A glutamate sits on a helix of the target, a plasmid stabilization protein from Candidatus Roizmanbacteria, in a site that mixes charged and hydrophobic residues and includes a neighbouring strand. The binder was a 124-residue nanobody, numbered here sequentially rather than by an antibody scheme.

Target: MNYKLFYHPRSLKFLSKIERKTFLDLVEKIDNLIIIPWKIKQEIKKLPTAKNSYRLRVGKIRVVFEINHQNKIIYILDIDYRGNIY

Starting binder: QVQLVESGGGLVQTGDSLRLSCAASGRTSSIRAMGWFRQAPGKERELVAAITSRSGTTYYADFAKGRFTISRDNAKNMLYLRMSSLKPEDTAVYYCAALVIITSGPTREAIWYWGQGTQVTVSS

Folding the sequences together gives this model.
């Protein structure tokens, strides 16, 4: 049951700008998304805007992602600070 | 390129304690998380406990909370599961598992490595 993560270019851009410690913490939590069979709990909310769209909370940071179950791909669409998303 | 070998299983009585060990070898520096799974006859394999490599964050299935403790020794590349207050329903083959994540450009992919398992039997 192997899922893979795909980062949208805007998500990669956000990752390139943050401090190393914050980067390592964030990437660890995002990687947990592909450990679905391990049932590692994280703060995830389903979004009403699109089918299989979700938001992960990591401290002040929010990660928007979409799951394609057929192809087993989790697409990391956007990463931003809570205040900027509203 | 990760090998996992479990040990410590056996036959015990209800209420007993038991410690499982898992020796990891090979490219162990690439392991992102390790865990214990179990499978009873006629049932699906289920997570018991997991621990992440970088932060050491632990996760326990509901049936394991308060009775089982996962731990690791990074110097020895060992993963442990201490089980206490064992019950007949804990009877299963217990598997050590390791997750390696491969990065290729914008993608990251999980690869799972499994041990061969160790039998735990809890008599009433």
């Amino acid at each position: 049951m192997n899922y893979k993560l795909f980062y949208h270019p805007r998500s990669l851009k956000f990752l390139s700008k943050i401090e190393r410690k914050t980067f390592l913490d964030l990437v660890e939590k995002i990687d947990n998304l592909i450990i679905i069979p391990w049932k590692i709990k994280q703060e995830i909310k389903k979004l009403p805007t699109a089918k299989n769209s979700y938001r992960l909370r990591v401290g002040k940071i929010r990660v928007v992602f979409e799951i394609n179950h057929q192809n087993k791909i989790i697409y990391i669409l956007d990463i931003d600070y809570r205040g900027n998303i509203y | 390129q990760v090998q996992l070998v479990e040990s410590g299983g056996g036959l015990v009585q209800t209420g007993d304690s038991l410690r499982l060990s898992c020796a990891a070898s090979g490219r162990t520096s690439s392991i992102r998380a390790m865990g214990w799974f179990r499978q009873a006859p006629g049932k699906e394999r289920e997570l018991v406990a997991a621990i992440t490599s970088r932060s050491g964050t632990t996760y326990y299935a509901d049936f394991a909370k308060g009775r089982f403790t996962i731990s690791r020794d990074n110097a020895k590349n060992m993963l442990y599961l201490r089980m206490s207050s064992l019950k007949p329903e804990d009877t299963a083959v217990y598997y050590c598992a390791a997750l390696v994540i491969i990065t290729s450009g914008p993608t990251r992919e999980a690869i799972w490595y499994w041990g061969q398992g160790t039998q735990v039997t809890v008599s009433s």

Every structure and binding effect described here was predicted by computation, not measured. Mutations were always in the binder, and each variant was built on and compared with the incumbent, the best design so far.

## Variant 1

Owing to R54D+I101L, in CDR2 and CDR3 respectively, the complex was predicted to weaken. The first mutation reversed a charge and the second reshaped a hydrophobic side chain. Neither this variant nor the starting binder settled into a reliable pose, so contacts could not explain the result.

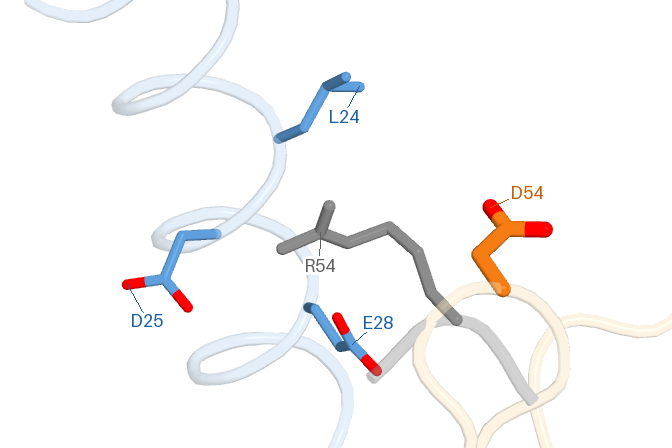
R54D near target L24, D25 and E28, with the old side chain gray, the new one orange and target residues blue. Dashes in these pictures mark polar contacts in a single prediction; the description keeps to bonds found in a majority of the models.

## Variant 2

The P106N variant was expected to bind on par with the incumbent. A rigid CDR3 proline became a polar asparagine, but the binder's placement remained uncertain. The starting sequence stayed.

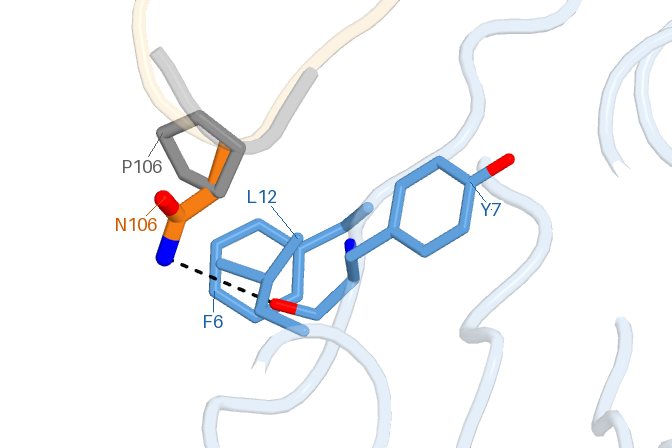
P106N with target F6, Y7 and L12.

## Variant 3

When S55R was put into the binder, predicted affinity fell. A small CDR2 hydroxyl gave way to a long, positive side chain, again without a trustworthy pose to interpret. The mutation was dropped.

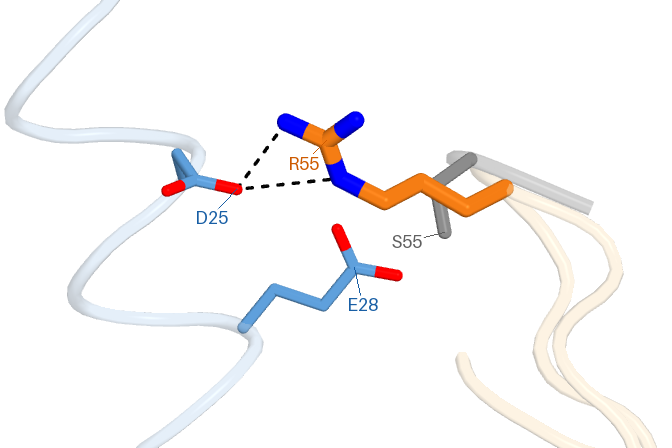
S55R with target D25 and E28.

## Variant 4

T52I looked like an improvement in predicted binding. A credible pose emerged, with the new CDR2 isoleucine resting against target E28. Glutamate has a hydrocarbon stem beneath its charge, which plausibly suited isoleucine better than threonine. T52I was carried forward.

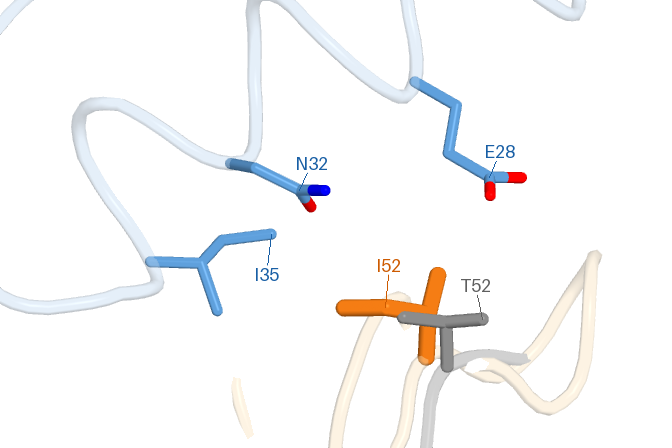
T52I with target E28, N32 and I35.

## Variant 5

For P106N+A110P, both in CDR3, the predicted effect was strongly favorable. Binder P106 had lain against target F6 and made a backbone-to-backbone hydrogen bond with Y7. Asparagine kept both, reached target L12, and added a hydrogen bond to the Y7 backbone. Binder A110 had only grazed target I34, whereas proline packed against Y3, K4 and I34. Framework L47 lost target I40.

Better anchoring along the strand and a stiffer loop may both have helped, though neither mutation was tested alone in this background. Both were kept.

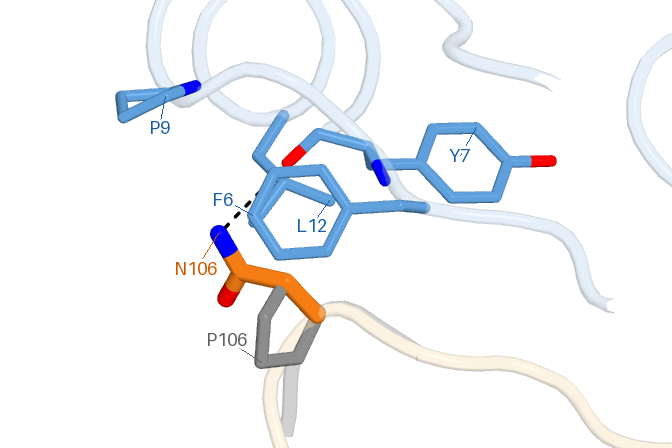
P106N with target F6, Y7, P9 and L12.

## Variant 6

The thing to know about T57I+T107V was that it left the modelled interaction about the same. In CDR2, I57 brushed target E28 and K29, where threonine had brushed only E28. In CDR3, V107 kept threonine's contact with target K4 and added F6. Extra contact brought no clear gain, and the incumbent stayed.

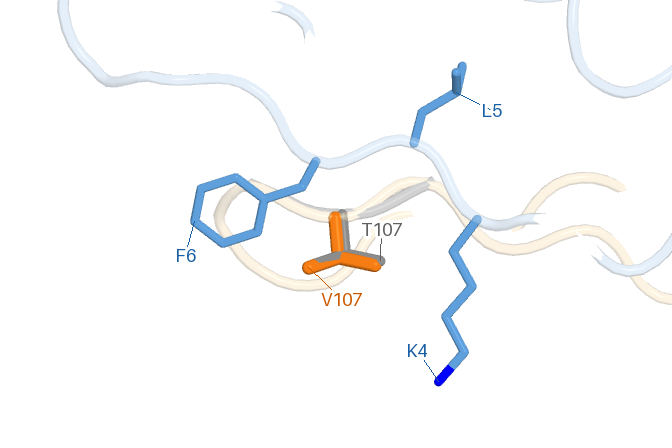
T107V with target K4, L5 and F6.

## Variant 7

Owing to R54K+R108W, the predicted complex weakened sharply and lost its reliable pose. Binder R54 had packed against target L24 and formed salt bridges with D25 and E28. In CDR3, R108 had bonded backbone to backbone with target L5, lain against L5 and Y7, and paired with D31. Lysine lacks arginine's broad, forked tip and tryptophan lacks its charge, so either could have contributed.

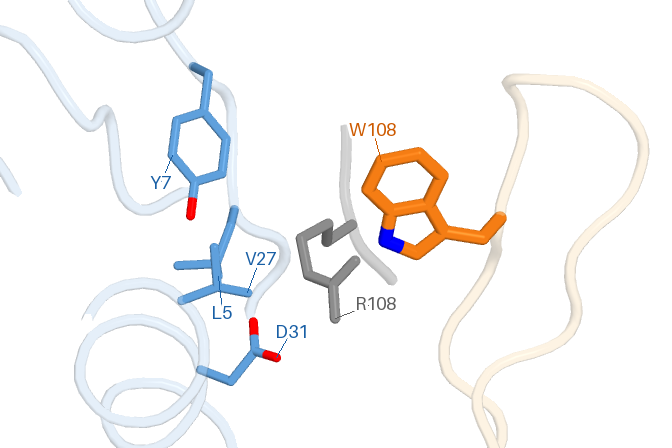
R108W laid onto the earlier design's pose, with target L5, Y7, V27 and D31.

## Variant 8

The A33G+T57D variant was expected to bind far more weakly than the incumbent. Glycine gave up the CDR1 alanine's contact with target I35. D57 gained a salt bridge to target K29 but sat close to the similarly charged E28, and binder Y59 lost its hydrogen bond to target N32. Repulsion and lost contacts presumably outweighed the new bridge.

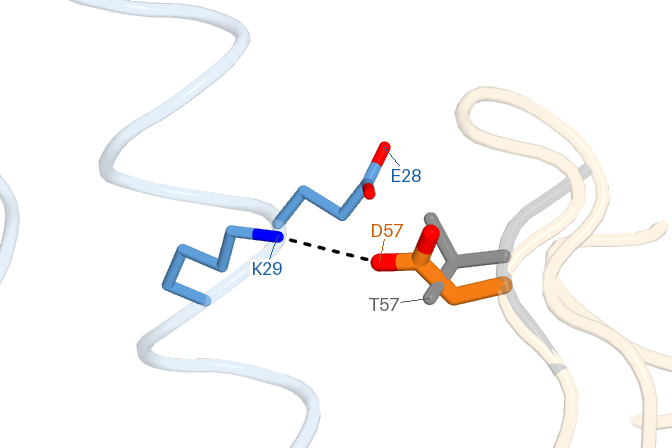
T57D with target E28 and K29.

## Variant 9

With A33R in the binder, predicted affinity fell. Arginine kept alanine's contact with target I35, hydrogen-bonded to N32 and the E28 backbone, and reached W38, as did binder F37, L47 and A50. However, binder Y59 lost both target N32 and I36. The bulky residue seemingly rearranged the interface at a net cost.

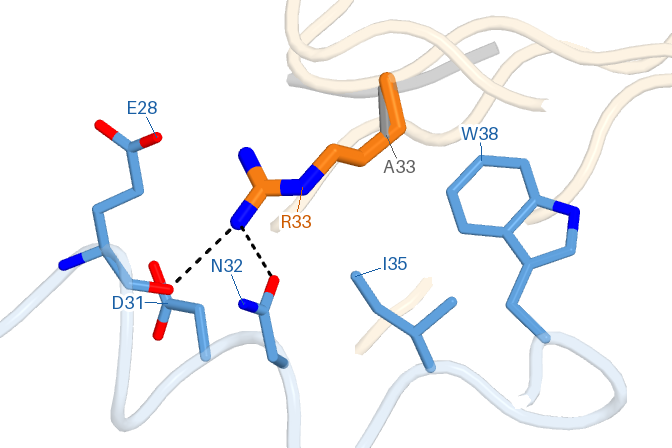
A33R with target E28, D31, N32, I35 and W38.

## Variant 10

T57I+L99A looked like a step forward in modelled binding. I57 again only skimmed target E28 and K29. Shrinking L99 in CDR3 removed its contact with target I35, which binder I101 took up as A33 loosened its hold. Binder L47 regained target I40, T107 moved from target K4 to F6, and P110 lost target Y3.

The smaller residue may have let the loop settle, but neither mutation was tested alone. Both entered the incumbent.

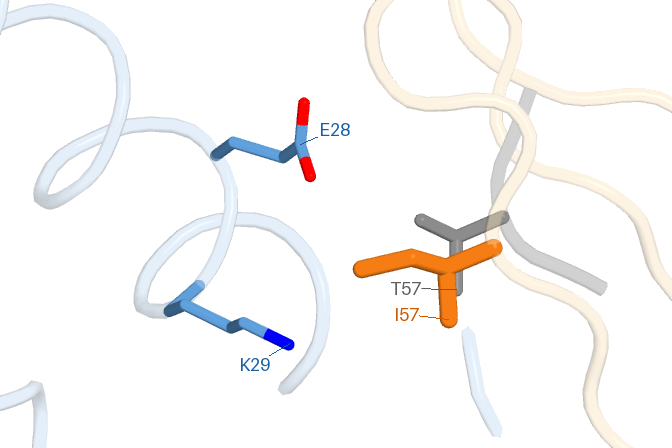
T57I with target E28 and K29.

## Variant 11

For R54G+N106E, the prediction was strongly unfavorable, with no dependable pose. Glycine removed the side chain that had bridged target D25 and E28. Glutamate put a longer, charged group where asparagine had fitted against target F6, Y7 and L12. Their separate costs could not be told apart.

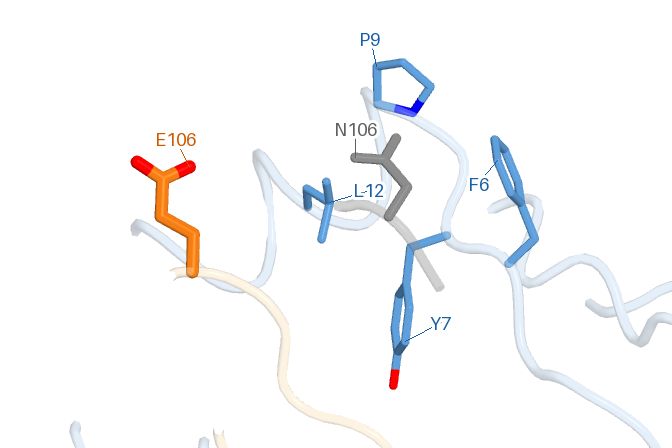
N106E laid onto the earlier design's pose, with target F6, Y7, P9 and L12.

## Variant 12

The main point about S55R+I57M was that it weakened the predicted interaction. Serine had hydrogen-bonded to target E28, while arginine ended up near the positive K29. M57 merely grazed target N32 instead of E28 and K29. Binder I52 shifted from target E28 to I36, and A33 regained target I35, but binder R54 lost target L24 and L47 lost I40. Together with variant 3, this suggested that arginine fitted poorly at position 55.

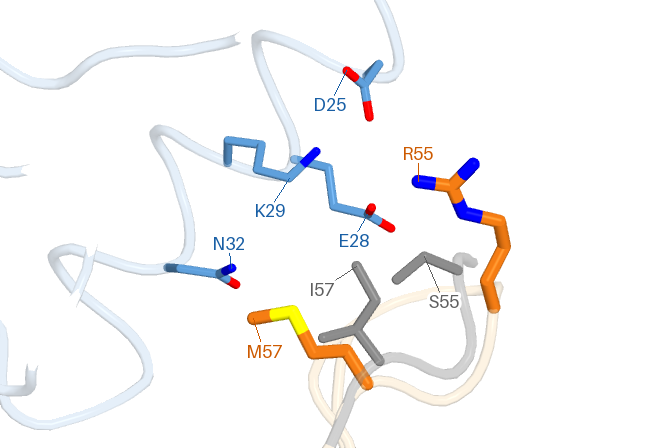
S55R+I57M with target D25, E28, K29 and N32.

## Variant 13

Owing to Y59L+N106D, the modelled complex became much weaker and its pose uncertain. In CDR2, Y59 had hydrogen-bonded to target N32 while packing against I36 and I40, a double role leucine cannot fill. Aspartate resembles N106 in shape, but its side chain cannot donate a hydrogen bond to the target's Y7 backbone. Either loss could have mattered.

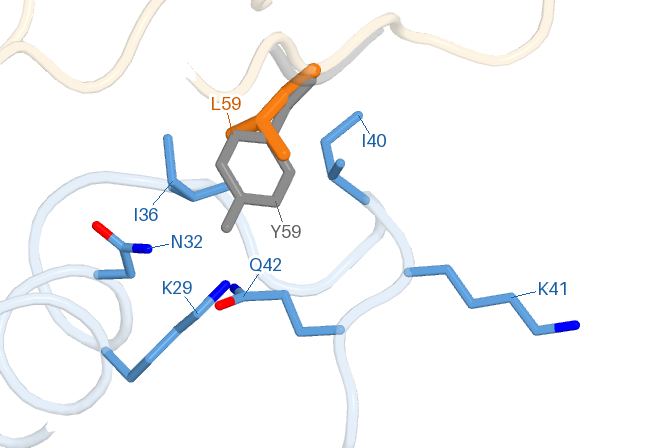
Y59L laid onto the earlier design's pose, with target K29, N32, I36, I40, K41 and Q42.

## Variant 14

The I57N+R108S variant was predicted to bind much more weakly than the incumbent. The pose shifted, and neither new residue kept steady contact with the target. I57 had been marginal, whereas R108 had tied target L5 and Y7 to D31, making the arginine the likelier, though unproven, loss.

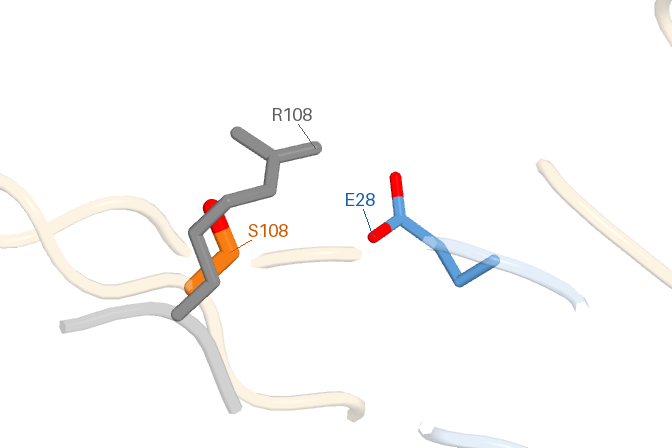
R108S with target E28, the old binder laid onto the new pose.

## Variant 15

When R32L+S55Y went into the binder, predicted affinity fell steeply and no convincing pose remained. In CDR1, R32 had lain against target E28 and formed a salt bridge with D31. Leucine could not supply that charge, and tyrosine may have been too large to reproduce serine's hydrogen bond to E28.

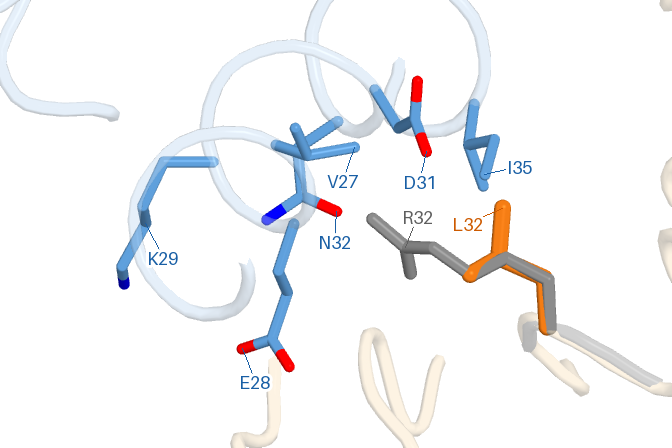
R32L laid onto the earlier design's pose, with target V27, E28, K29, D31, N32 and I35.

## Variant 16

R54N looked like a step backward in computed binding. The short, neutral asparagine only brushed target E28, giving up the salt bridges to D25 and E28 and the packing against L24. This single mutation isolated the value of R54, probably its reach and charge together.

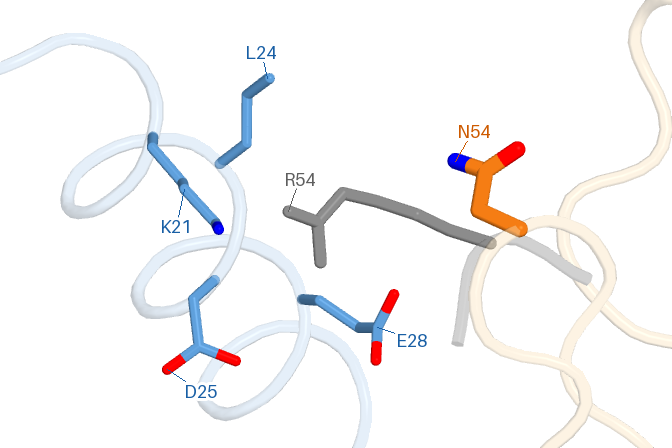
R54N with target K21, L24, D25 and E28.

## Variant 17

For A33S, the predicted effect was negligible. Alanine and serine each made only glancing contact with target I35, suggesting room for a small hydroxyl but no use for it. The incumbent stayed.

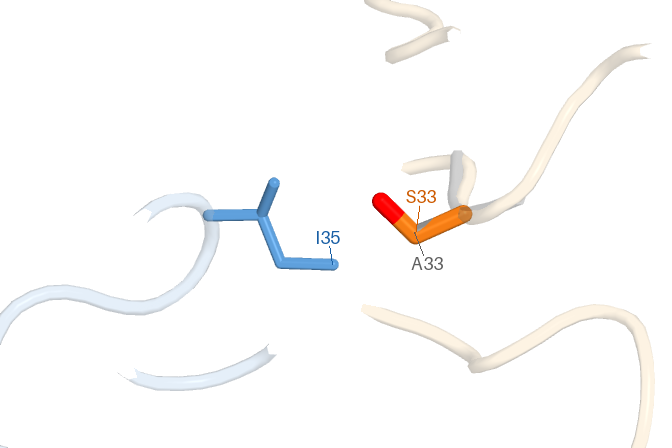
A33S with target I35.

## Variant 18

The thing to know about N106W+R108L was that it greatly weakened the predicted interaction, leaving no reliable pose. Tryptophan may have crowded the space beside target F6, Y7 and L12, and leucine could not replace the salt bridge to target D31. The two effects were not separated.

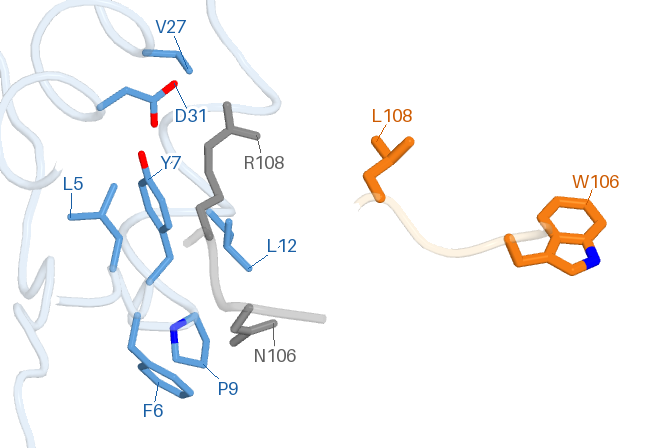
N106W+R108L laid onto the earlier design's pose, with target L5, F6, Y7, P9, L12, V27 and D31.

## What the target wants

The best design was variant 10, carrying T52I+T57I+L99A+P106N+A110P. It had a confidently modelled interface and was predicted to bind far better than the start.

Final binder: QVQLVESGGGLVQTGDSLRLSCAASGRTSSIRAMGWFRQAPGKERELVAAIISRSGITYYADFAKGRFTISRDNAKNMLYLRMSSLKPEDTAVYYCAAAVIITSGNTREPIWYWGQGTQVTVSS

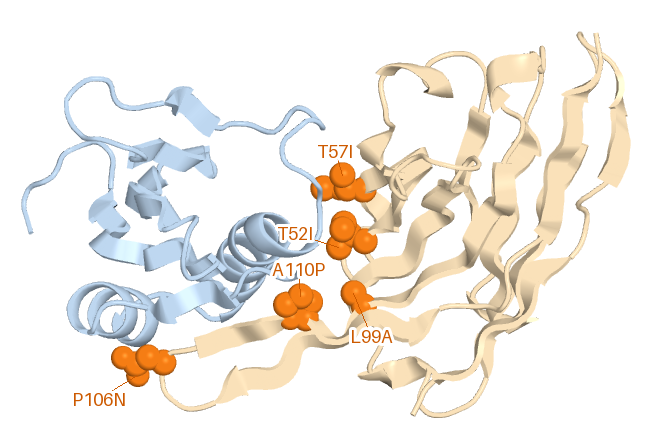
The final complex, with the target pale blue, the binder pale orange and side chains that differ from the start as orange spheres.

On the target's acidic helix, the predictions favored arginines: binder R54 against D25 and E28, and R32 and R108 against D31. Only R54 was tested alone. Around target E28, they also favored a hydrophobic residue at binder position 52 and a small hydrogen-bonding serine at 55.

Along the target's strand, they favored CDR3 backbone pairing, with binder N106 on Y7 and R108 on L5, accompanied by binder T107 on F6 and a salt bridge from binder E109 to K4. The target's hydrophobic patch took nonpolar partners: binder P110 on I34, I101 and W112 on I35, and L47 on P37 and I40. Binder Y59 covered target I36 and I40 while hydrogen-bonding to N32.

The predictions argued against replacing R54 and against arginine at binder positions 33 and 55. On the weaker evidence of paired mutations, they also disfavored removing R32, R108 or Y59, acidic or bulky residues at 106, and aspartate at 57 beside target E28. New contacts were no guarantee of better predicted binding, especially when they displaced existing ones.